# Substitutions in a minibinder against an HTH marR-type domain-containing protein

The binder covers a surface of its target, an HTH marR-type domain-containing protein, where β-strands meet neighboring helices and loops. Nonpolar side chains lie there among glutamates and exposed backbone groups. The binder is a 70-residue miniprotein that faces this surface with helices 1 and 3.

Target sequence: MSVEDRFSAALHNTARMWRLALDRRLRDLGVSQAGWVSIAYIAKTQGPLSQGELANLVQVEAATMVSTIDRLEKAGLVLRVASESDRRVKHVVLTPAGEVLYGKVRARADEMRRDILGHIEPEKLAMTADILENIQALIETP

Starting binder sequence: QKKSAQELIVEALKQFRRMRRNGDFSDEPLDYLEKLLDQVYEKMKETGDKNPQLKKVFKQLKEWLKEARQ

Predicted structure:
């Protein structure tokens, strides 16, 4: 196995395992993985976020995003608002309950990061982050 | 020009978020949030707006404001 093959496999597996580990820590909060991922993206994105943009970020089909947002809105965690420029476009914002839930998600994510990454030398962790950021930049270059 | 009930709710949510991020629950930002919510209530009365999602968010903000002033 080439070092490139090994790196690619490790990247994919780590990202998947990380998401699953966090979902396990969030299971008692009463939202699906798609739910808390959606809430996190809404909370972190500056400015208006359409349902279409959110579907792309979460990497789900449009119909799945609609049903996820329906459930979140019914639970009082998000609100659909019409775009100022095009009333057929719906943006999604967090409610107070959604902000509180995101706070819990963030706190548990912080705990998991400490639990796992605390076993890695800070210099190695910083170098790994730099490498991953460089790879992202290389992918974005046409 | 008067904002819609939805626009006022969005402004109230922005104010709520600012207060939580800054940890600032003093009287001035709380009074501003209350002013926005009073405007939401009056706008919903004027238009007869029955949007259940807006009402739900309005109630959440009112309850939070009540708790914050205790």
């Amino acid at each position: 196995m080439s070092v490139e093959d090994r790196f690619s496999a490790a990247l994919h597996n780590t990202a998947r395992m990380w998401r699953l580990a966090l979902d396990r820590r969030l299971r008692d909060l009463g939202v699906s993985q798609a739910g808390w991922v959606s809430i996190a993206y809404i909370a972190k994105t500056q400015g208006p976020l359409s349902q279409g943009e959110l579907a792309n970020l979460v990497q789900v089909e449009a119909a799945t995003m609609v049903s996820t947002i329906d459930r979140l809105e019914k639970a009082g965690l998000v609100l659909r608002v019409a775009s100022e420029s095009d009333r057929r476009v719906k943006h999604v914002v967090l409610t107070p309950a959604g902000e509180v839930l995101y706070g819990k998600v963030r706190a548990r994510a912080d705990e998991m990061r400490r639990d796992i990454l605390g076993h890695i030398e800070p210099e190695k962790l910083a170098m790994t982050a730099d490498i991953l950021e460089n790879i992202q930049a290389l992918i974005e270059t046409p | 020009q008067k904002k819609s009930a939805q626009e006022l709710i969005v402004e109230a949510l922005k104010q709520f978020r600012r207060m939580r991020r800054n940890g600032d629950f003093s009287d001035e930002p709380l009074d501003y949030l209350e002013k926005l919510l009073d405007q939401v209530y009056e706008k919903m009365k004027e238009t007869g707006d029955k949007n259940p999602q807006l009402k739900k968010v309005f109630k959440q903000l009112k309850e939070w404001l009540k708790e914050a002033r205790q």

All structures and effects on binding described here come from computational prediction, not laboratory measurement. Each design modifies the baseline, the best binder up to that point. Target residues are labeled as such, and all others belong to the binder.

## 1. I9F+F16Y

On helix 1, I9 grazes target L79, and F16 rests on target P96 and E99. With I9F+F16Y, the binder is predicted to bind more loosely than the starting design, which remains the baseline.

Y16 keeps the same partners, but F9 finds no lasting contact. R21 gains polar contacts while K56 and Q60 lose hydrogen bonds, suggesting a shift in how the binder sits.

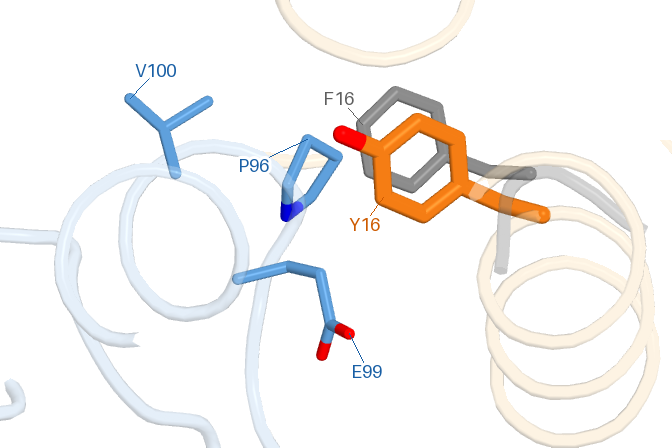
F16Y beside target P96, E99 and V100, with the old side chain gray, the new one orange and target residues blue. These views use one predicted model apiece and draw its polar contacts as dashes; the text follows the consensus of the predictions, so the two can differ.

## 2. Q53H+Q60D

On helix 3, Q53 lies against target E73. Q60 touches target P96 and hydrogen-bonds to target T95 and the backbone of target G76 and A97. Modeled binding moves upward after Q53H+Q60D, and this design becomes the baseline.

H53 still meets target E73, whereas D60 has no stable partner. Q6 gains contact with target A82, but L54 and K56 lose interactions, so the contacts do not explain the improvement.

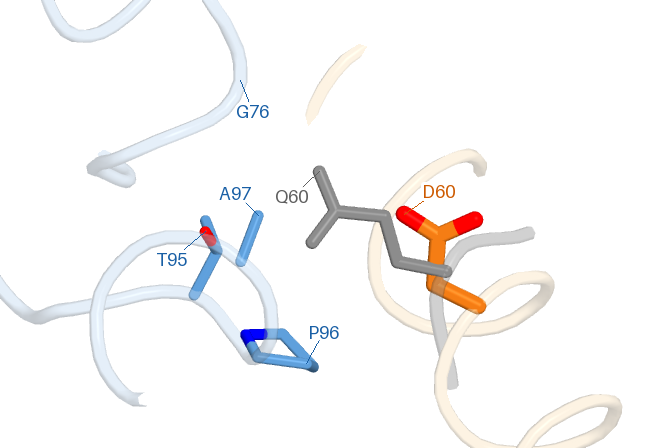
Q60D with target G76, T95, P96 and A97.

## 3. R17W+R20I

On helix 1, R17 forms a salt bridge with target E99, and R20 leans on target V100. Predicted affinity decreases sharply following R17W+R20I, and the baseline stands.

The model cannot place this binder reliably. Losing the charge pair is a plausible cause, although R20I may also contribute.

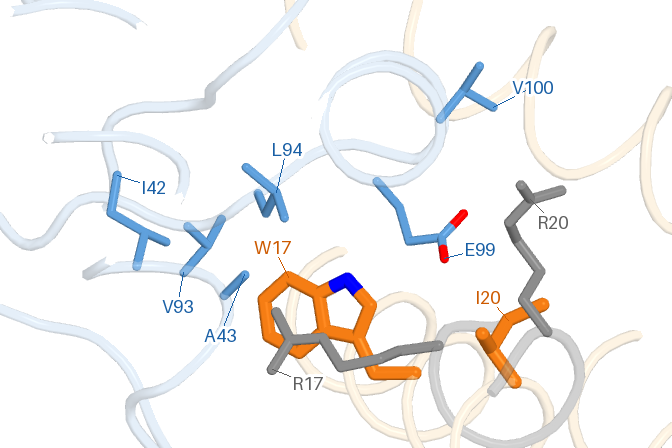
R17W+R20I near target I42, A43, E99 and V100.

## 4. L13K+V57M

L13 on helix 1 covers target T95 and P96, while V57 on helix 3 meets target L79 and T95. Modeling suggests that L13K+V57M greatly loosens binding, so neither substitution is kept.

No dependable binding arrangement emerges. Lysine probably brings a charge into a closely packed patch, and the longer methionine may fit poorly there.

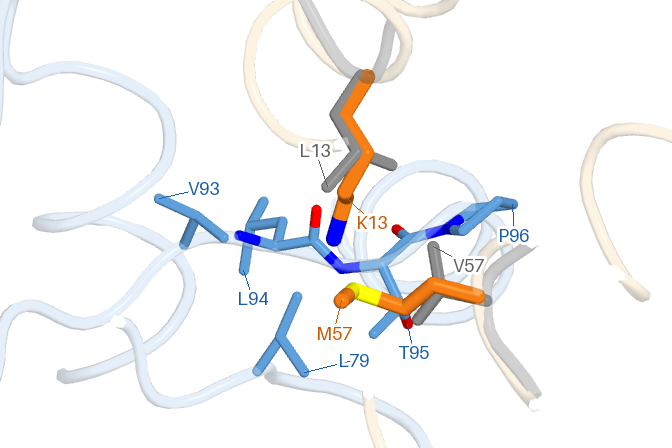
L13K+V57M overlaid on the baseline pose, with target L79, T95 and P96.

## 5. Q6D

Q6, early in helix 1, contacts target V81 and A82 and hydrogen-bonds to the latter's backbone. With Q6D, the binder is predicted to hold the target more tightly, and the substitution joins the baseline.

D6 retains the hydrogen bond and the contact with target V81. The gain belongs to this substitution alone, but no new contact accounts for it.

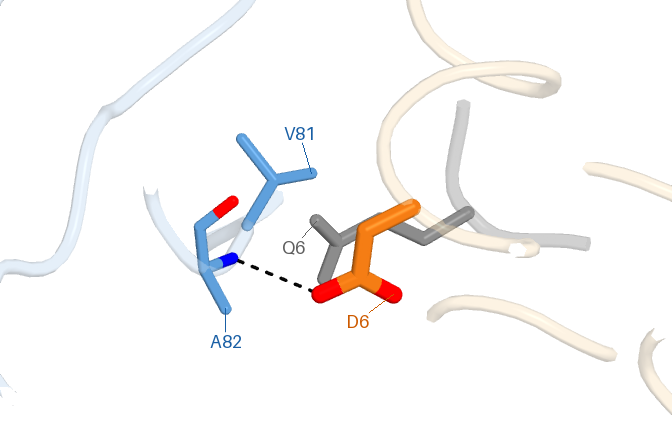
Q6D beside target V81 and A82.

## 6. K14Y+R17E

K14 on helix 1 has no persistent partner, while R17 pairs with target E99. Per the model, binding moves downward after K14Y+R17E, leaving the baseline unchanged.

Y14 reaches the loop at target G47 and P48, and V10 picks up target V93. However, E17 puts a negative charge beside target E99, and that repulsion likely outweighs the added packing.

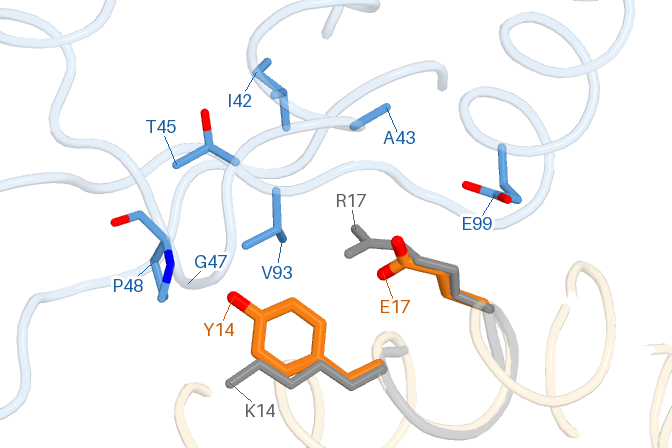
K14Y+R17E with target A43, G47, P48 and E99.

## 7. L54M+V57L

On helix 3, L54 only brushes target L79, while V57 sits against target L79 and T95. Computed affinity falls steeply following L54M+V57L, and the pair is dropped.

M54 now engages target L79, and L57 meets target T95 and P96 instead. L13, F16 and R21 all lose interactions, which suggests that added bulk on helix 3 unseats helix 1.

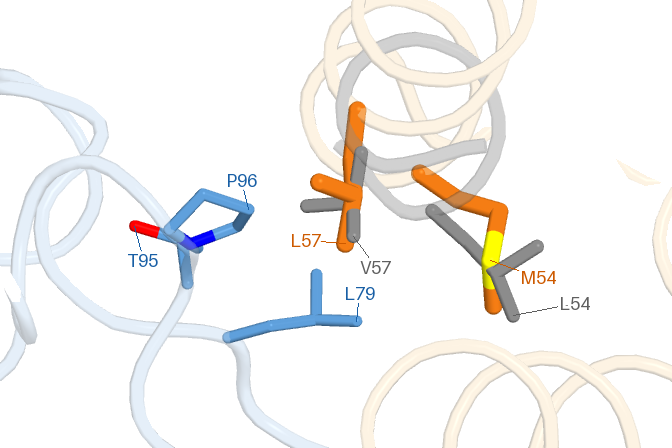
L54M+V57L with target L79, T95 and P96.

## 8. E7Q

E7 on helix 1 touches target E84, bringing like charges together. The modeled complex suggests that E7Q leaves binding essentially unchanged, so the baseline keeps E7.

Q7 hydrogen-bonds to target E84. Removing the apparent repulsion brings no clear benefit, perhaps because water already screens these charges.

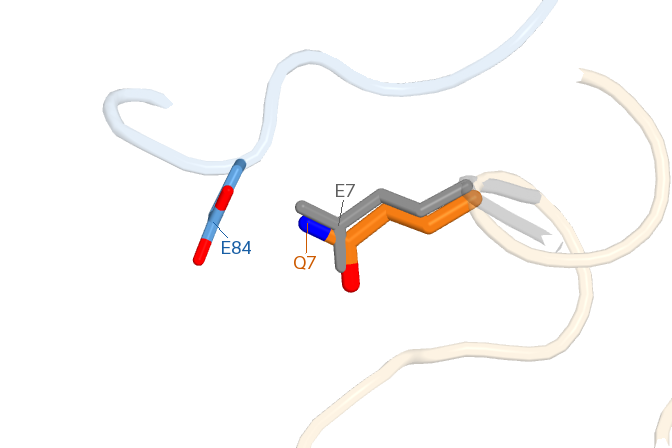
E7Q beside target E84.

## 9. D6Q+H53R

D6 contacts target V81 and the backbone of target A82, and H53 rests on target E73. The D6Q+H53R binder is expected to bind more loosely than the baseline and is set aside.

Q6 keeps those contacts and R53 adds a salt bridge to target E73, but V57 loses target L79. Reversing the favorable Q6D may explain the decline, leaving the role of R53 uncertain.

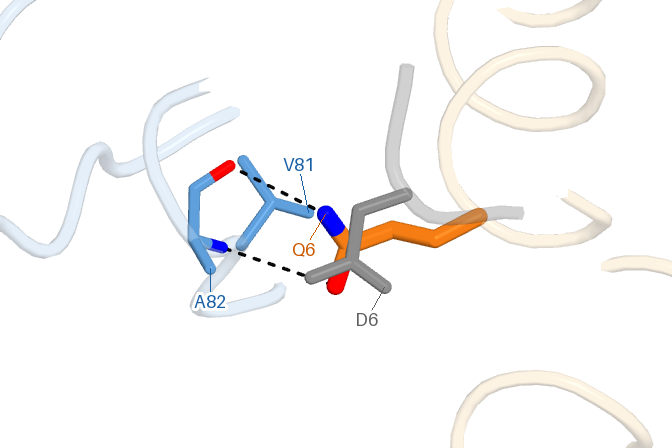
D6Q beside target V81 and A82.

## 10. E7D+R17L

E7 lies next to target E84, and R17 bridges to target E99. Modeled binding moves far downward after E7D+R17L, and the baseline holds.

The binder's placement becomes uncertain. Leucine cannot pair with target E99, and the outcomes of designs 3 and 6 also point toward the loss of R17, although none isolates it.

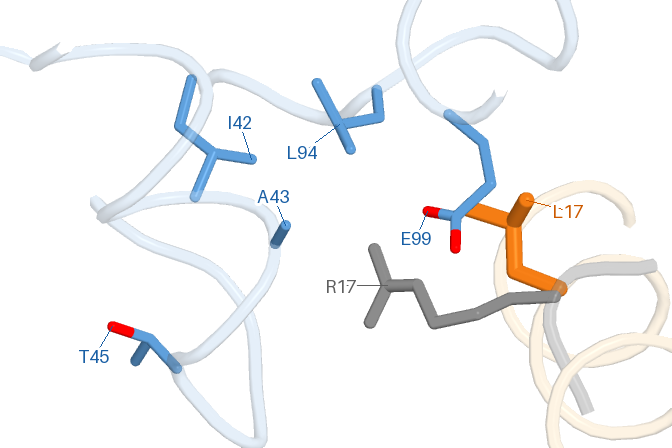
R17L with target I42, A43, T45 and E99.

## 11. E7A

E7A removes the carboxylate that sits near target E84. Predicted affinity is roughly maintained, and the substitution is not carried forward.

A7 still touches target E84, and S4 gains a hydrogen bond to it. A long side chain appears dispensable at position 7.

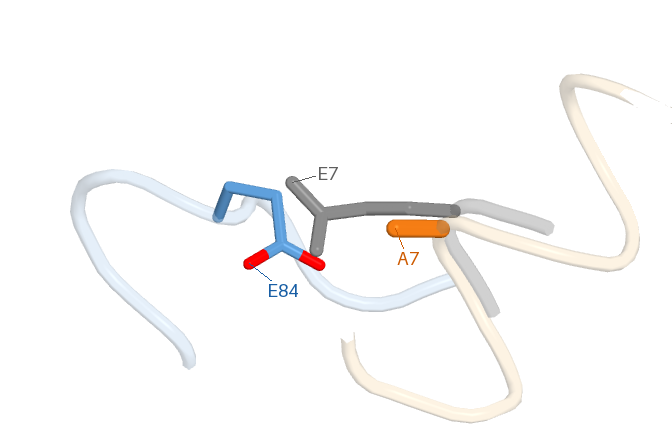
E7A beside target E84.

## 12. H53R+V57A

H53 contacts target E73, and V57 fits against target L79 and T95. The modeled complex suggests that H53R+V57A loosens binding substantially, so the baseline stays.

R53 again forms a salt bridge with target E73, but A57 scarcely reaches target L79. The smaller side chain probably leaves a gap that the charge pair cannot offset.

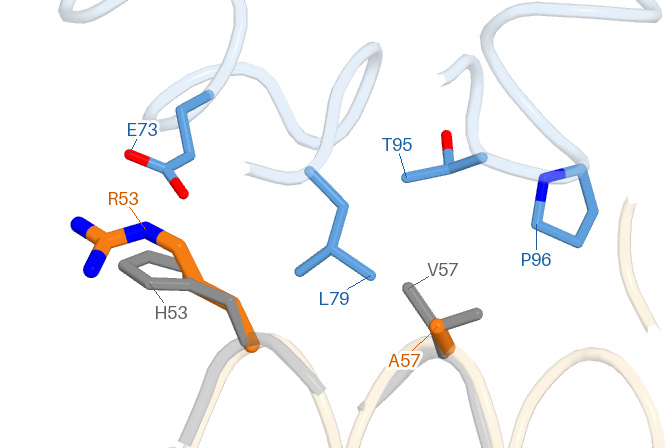
H53R+V57A with target E73, L79, T95 and P96.

## 13. K14F+R20F

K14 makes no sustained contact, and R20 lies on target V100. With K14F+R20F, the binder is predicted to bind more tightly, and both substitutions enter the baseline.

F14 covers the loop at target Q46, G47 and P48, while F20 spans target E99 and V100. V10 gains target V93, and R17 adds hydrogen bonds to the backbone of target I42 and A43. The rings plausibly widen the buried surface and settle helix 1, though their separate contributions are unknown.

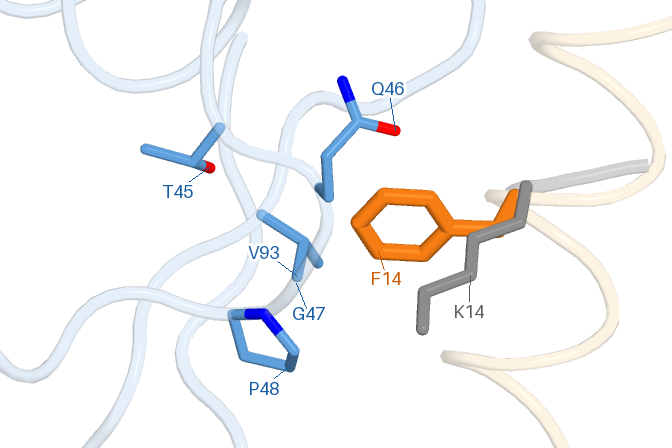
K14F beside target Q46, G47 and P48.

## 14. A5V+E7T

A5 on helix 1 has no regular target contact, and E7 adjoins target E84. Per the model, A5V+E7T moves binding neither clearly up nor down, and the baseline is retained.

V5 remains unengaged, while T7 and S4 hydrogen-bond to target E84. As before, polar contacts there seem to add little.

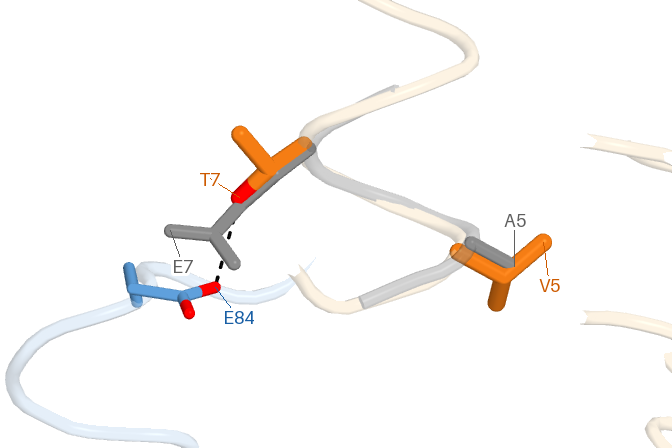
A5V+E7T with target E84.

## 15. D6R+E7W

D6 touches target V81 and hydrogen-bonds to the backbone of target A82, while E7 meets target E84. Computed affinity decreases following D6R+E7W, and neither is kept.

W7 spreads over target P48, V81, A82 and E84 and takes over the backbone hydrogen bond, while R6 only skims target V81. I9 loses target L79 and V10 loses target P48, so the larger side chains may displace existing packing.

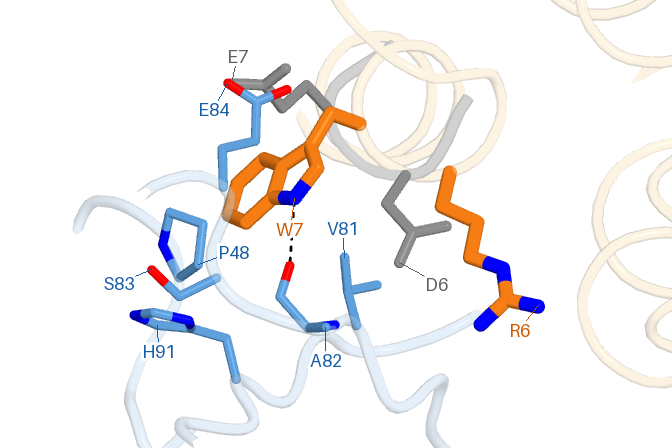
D6R+E7W with target P48, V81, A82 and E84.

## 16. L13Q+F20L

L13 nestles against target V93, T95 and P96, and F20 covers target E99 and V100. Modeling suggests that L13Q+F20L weakens binding severely, and the design is discarded.

The model finds no trustworthy bound position. As in design 4, a polar residue at position 13 likely disrupts nonpolar packing, though losing the F20 ring may also matter.

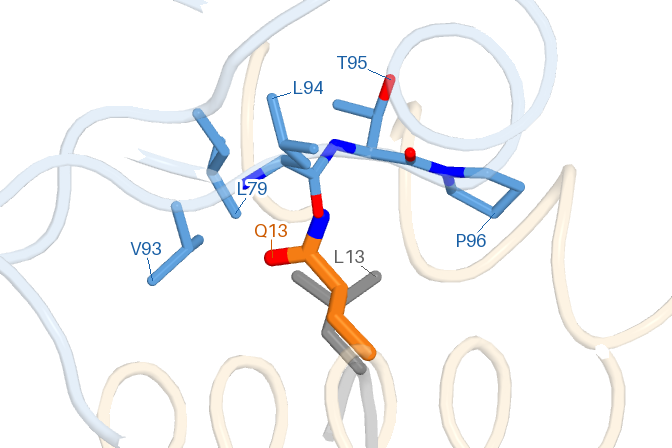
L13Q overlaid on the baseline pose, with target V93, T95 and P96.

## 17. R21Q+V57A

R21 on helix 1 pairs with target E99, touches target Y102 and hydrogen-bonds to the backbone of target A43. V57 contacts target L79 and T95. The R21Q+V57A binder is predicted to bind more loosely, so the baseline remains.

Q21 makes only glancing contact with target A43 and E99, as does A57 with target L79, and F14 loses target Q46. Both the missing charge and the reduced packing may contribute.

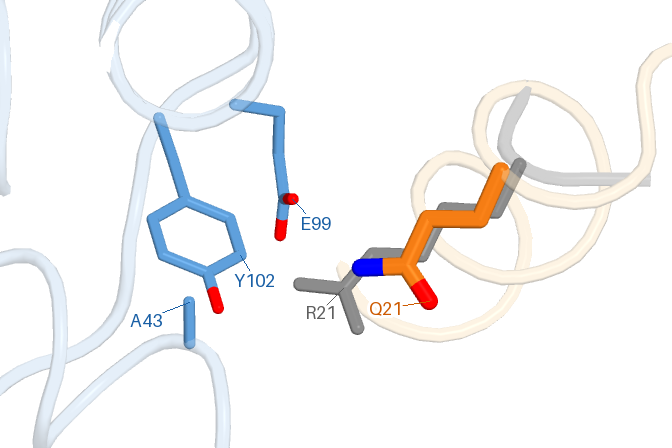
R21Q with target A43, E99 and Y102.

## Final design and target preferences

The best design is design 13, which carries Q6D+K14F+R20F+Q53H+Q60D. It is predicted to bind far better than the starting binder, with a confidently modeled interface.

Final binder sequence: QKKSADELIVEALFQFRRMFRNGDFSDEPLDYLEKLLDQVYEKMKETGDKNPHLKKVFKDLKEWLKEARQ

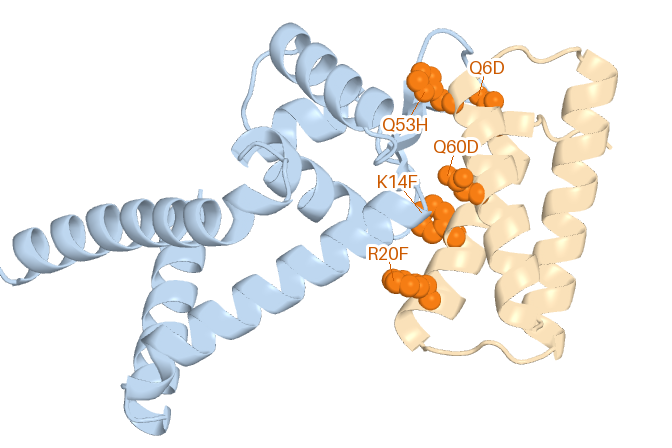
The final complex, with the target pale blue, the binder pale orange and side chains that differ from the start as orange spheres.

The predictions favor a closely fitted nonpolar center. I9, V10, L13 and F16 on helix 1, with V57 and L61 on helix 3, cover target L79, V81, V93, T95 and P96. Beside this center, they favor arginines at 17 and 21, which pair with target E99 and hydrogen-bond to the backbone around target A43. Phenylalanines at 14 and 20 are favored as a pair, as are H53 and D60, while aspartate at 6 is favored over glutamine on its own. Position 7 tolerates glutamine, alanine or threonine without clear gain.

The predictions argue against polar residues at 13, replacing either interface arginine, larger or smaller side chains at 57, and combined bulk at 6 and 7, although each caution rests on paired substitutions. Designs with an added salt bridge to target E73 or hydrogen bond to target E84 show no predicted advantage. Overall, the predictions favor extending the contact surface while preserving the nonpolar center and the positive charges around target E99.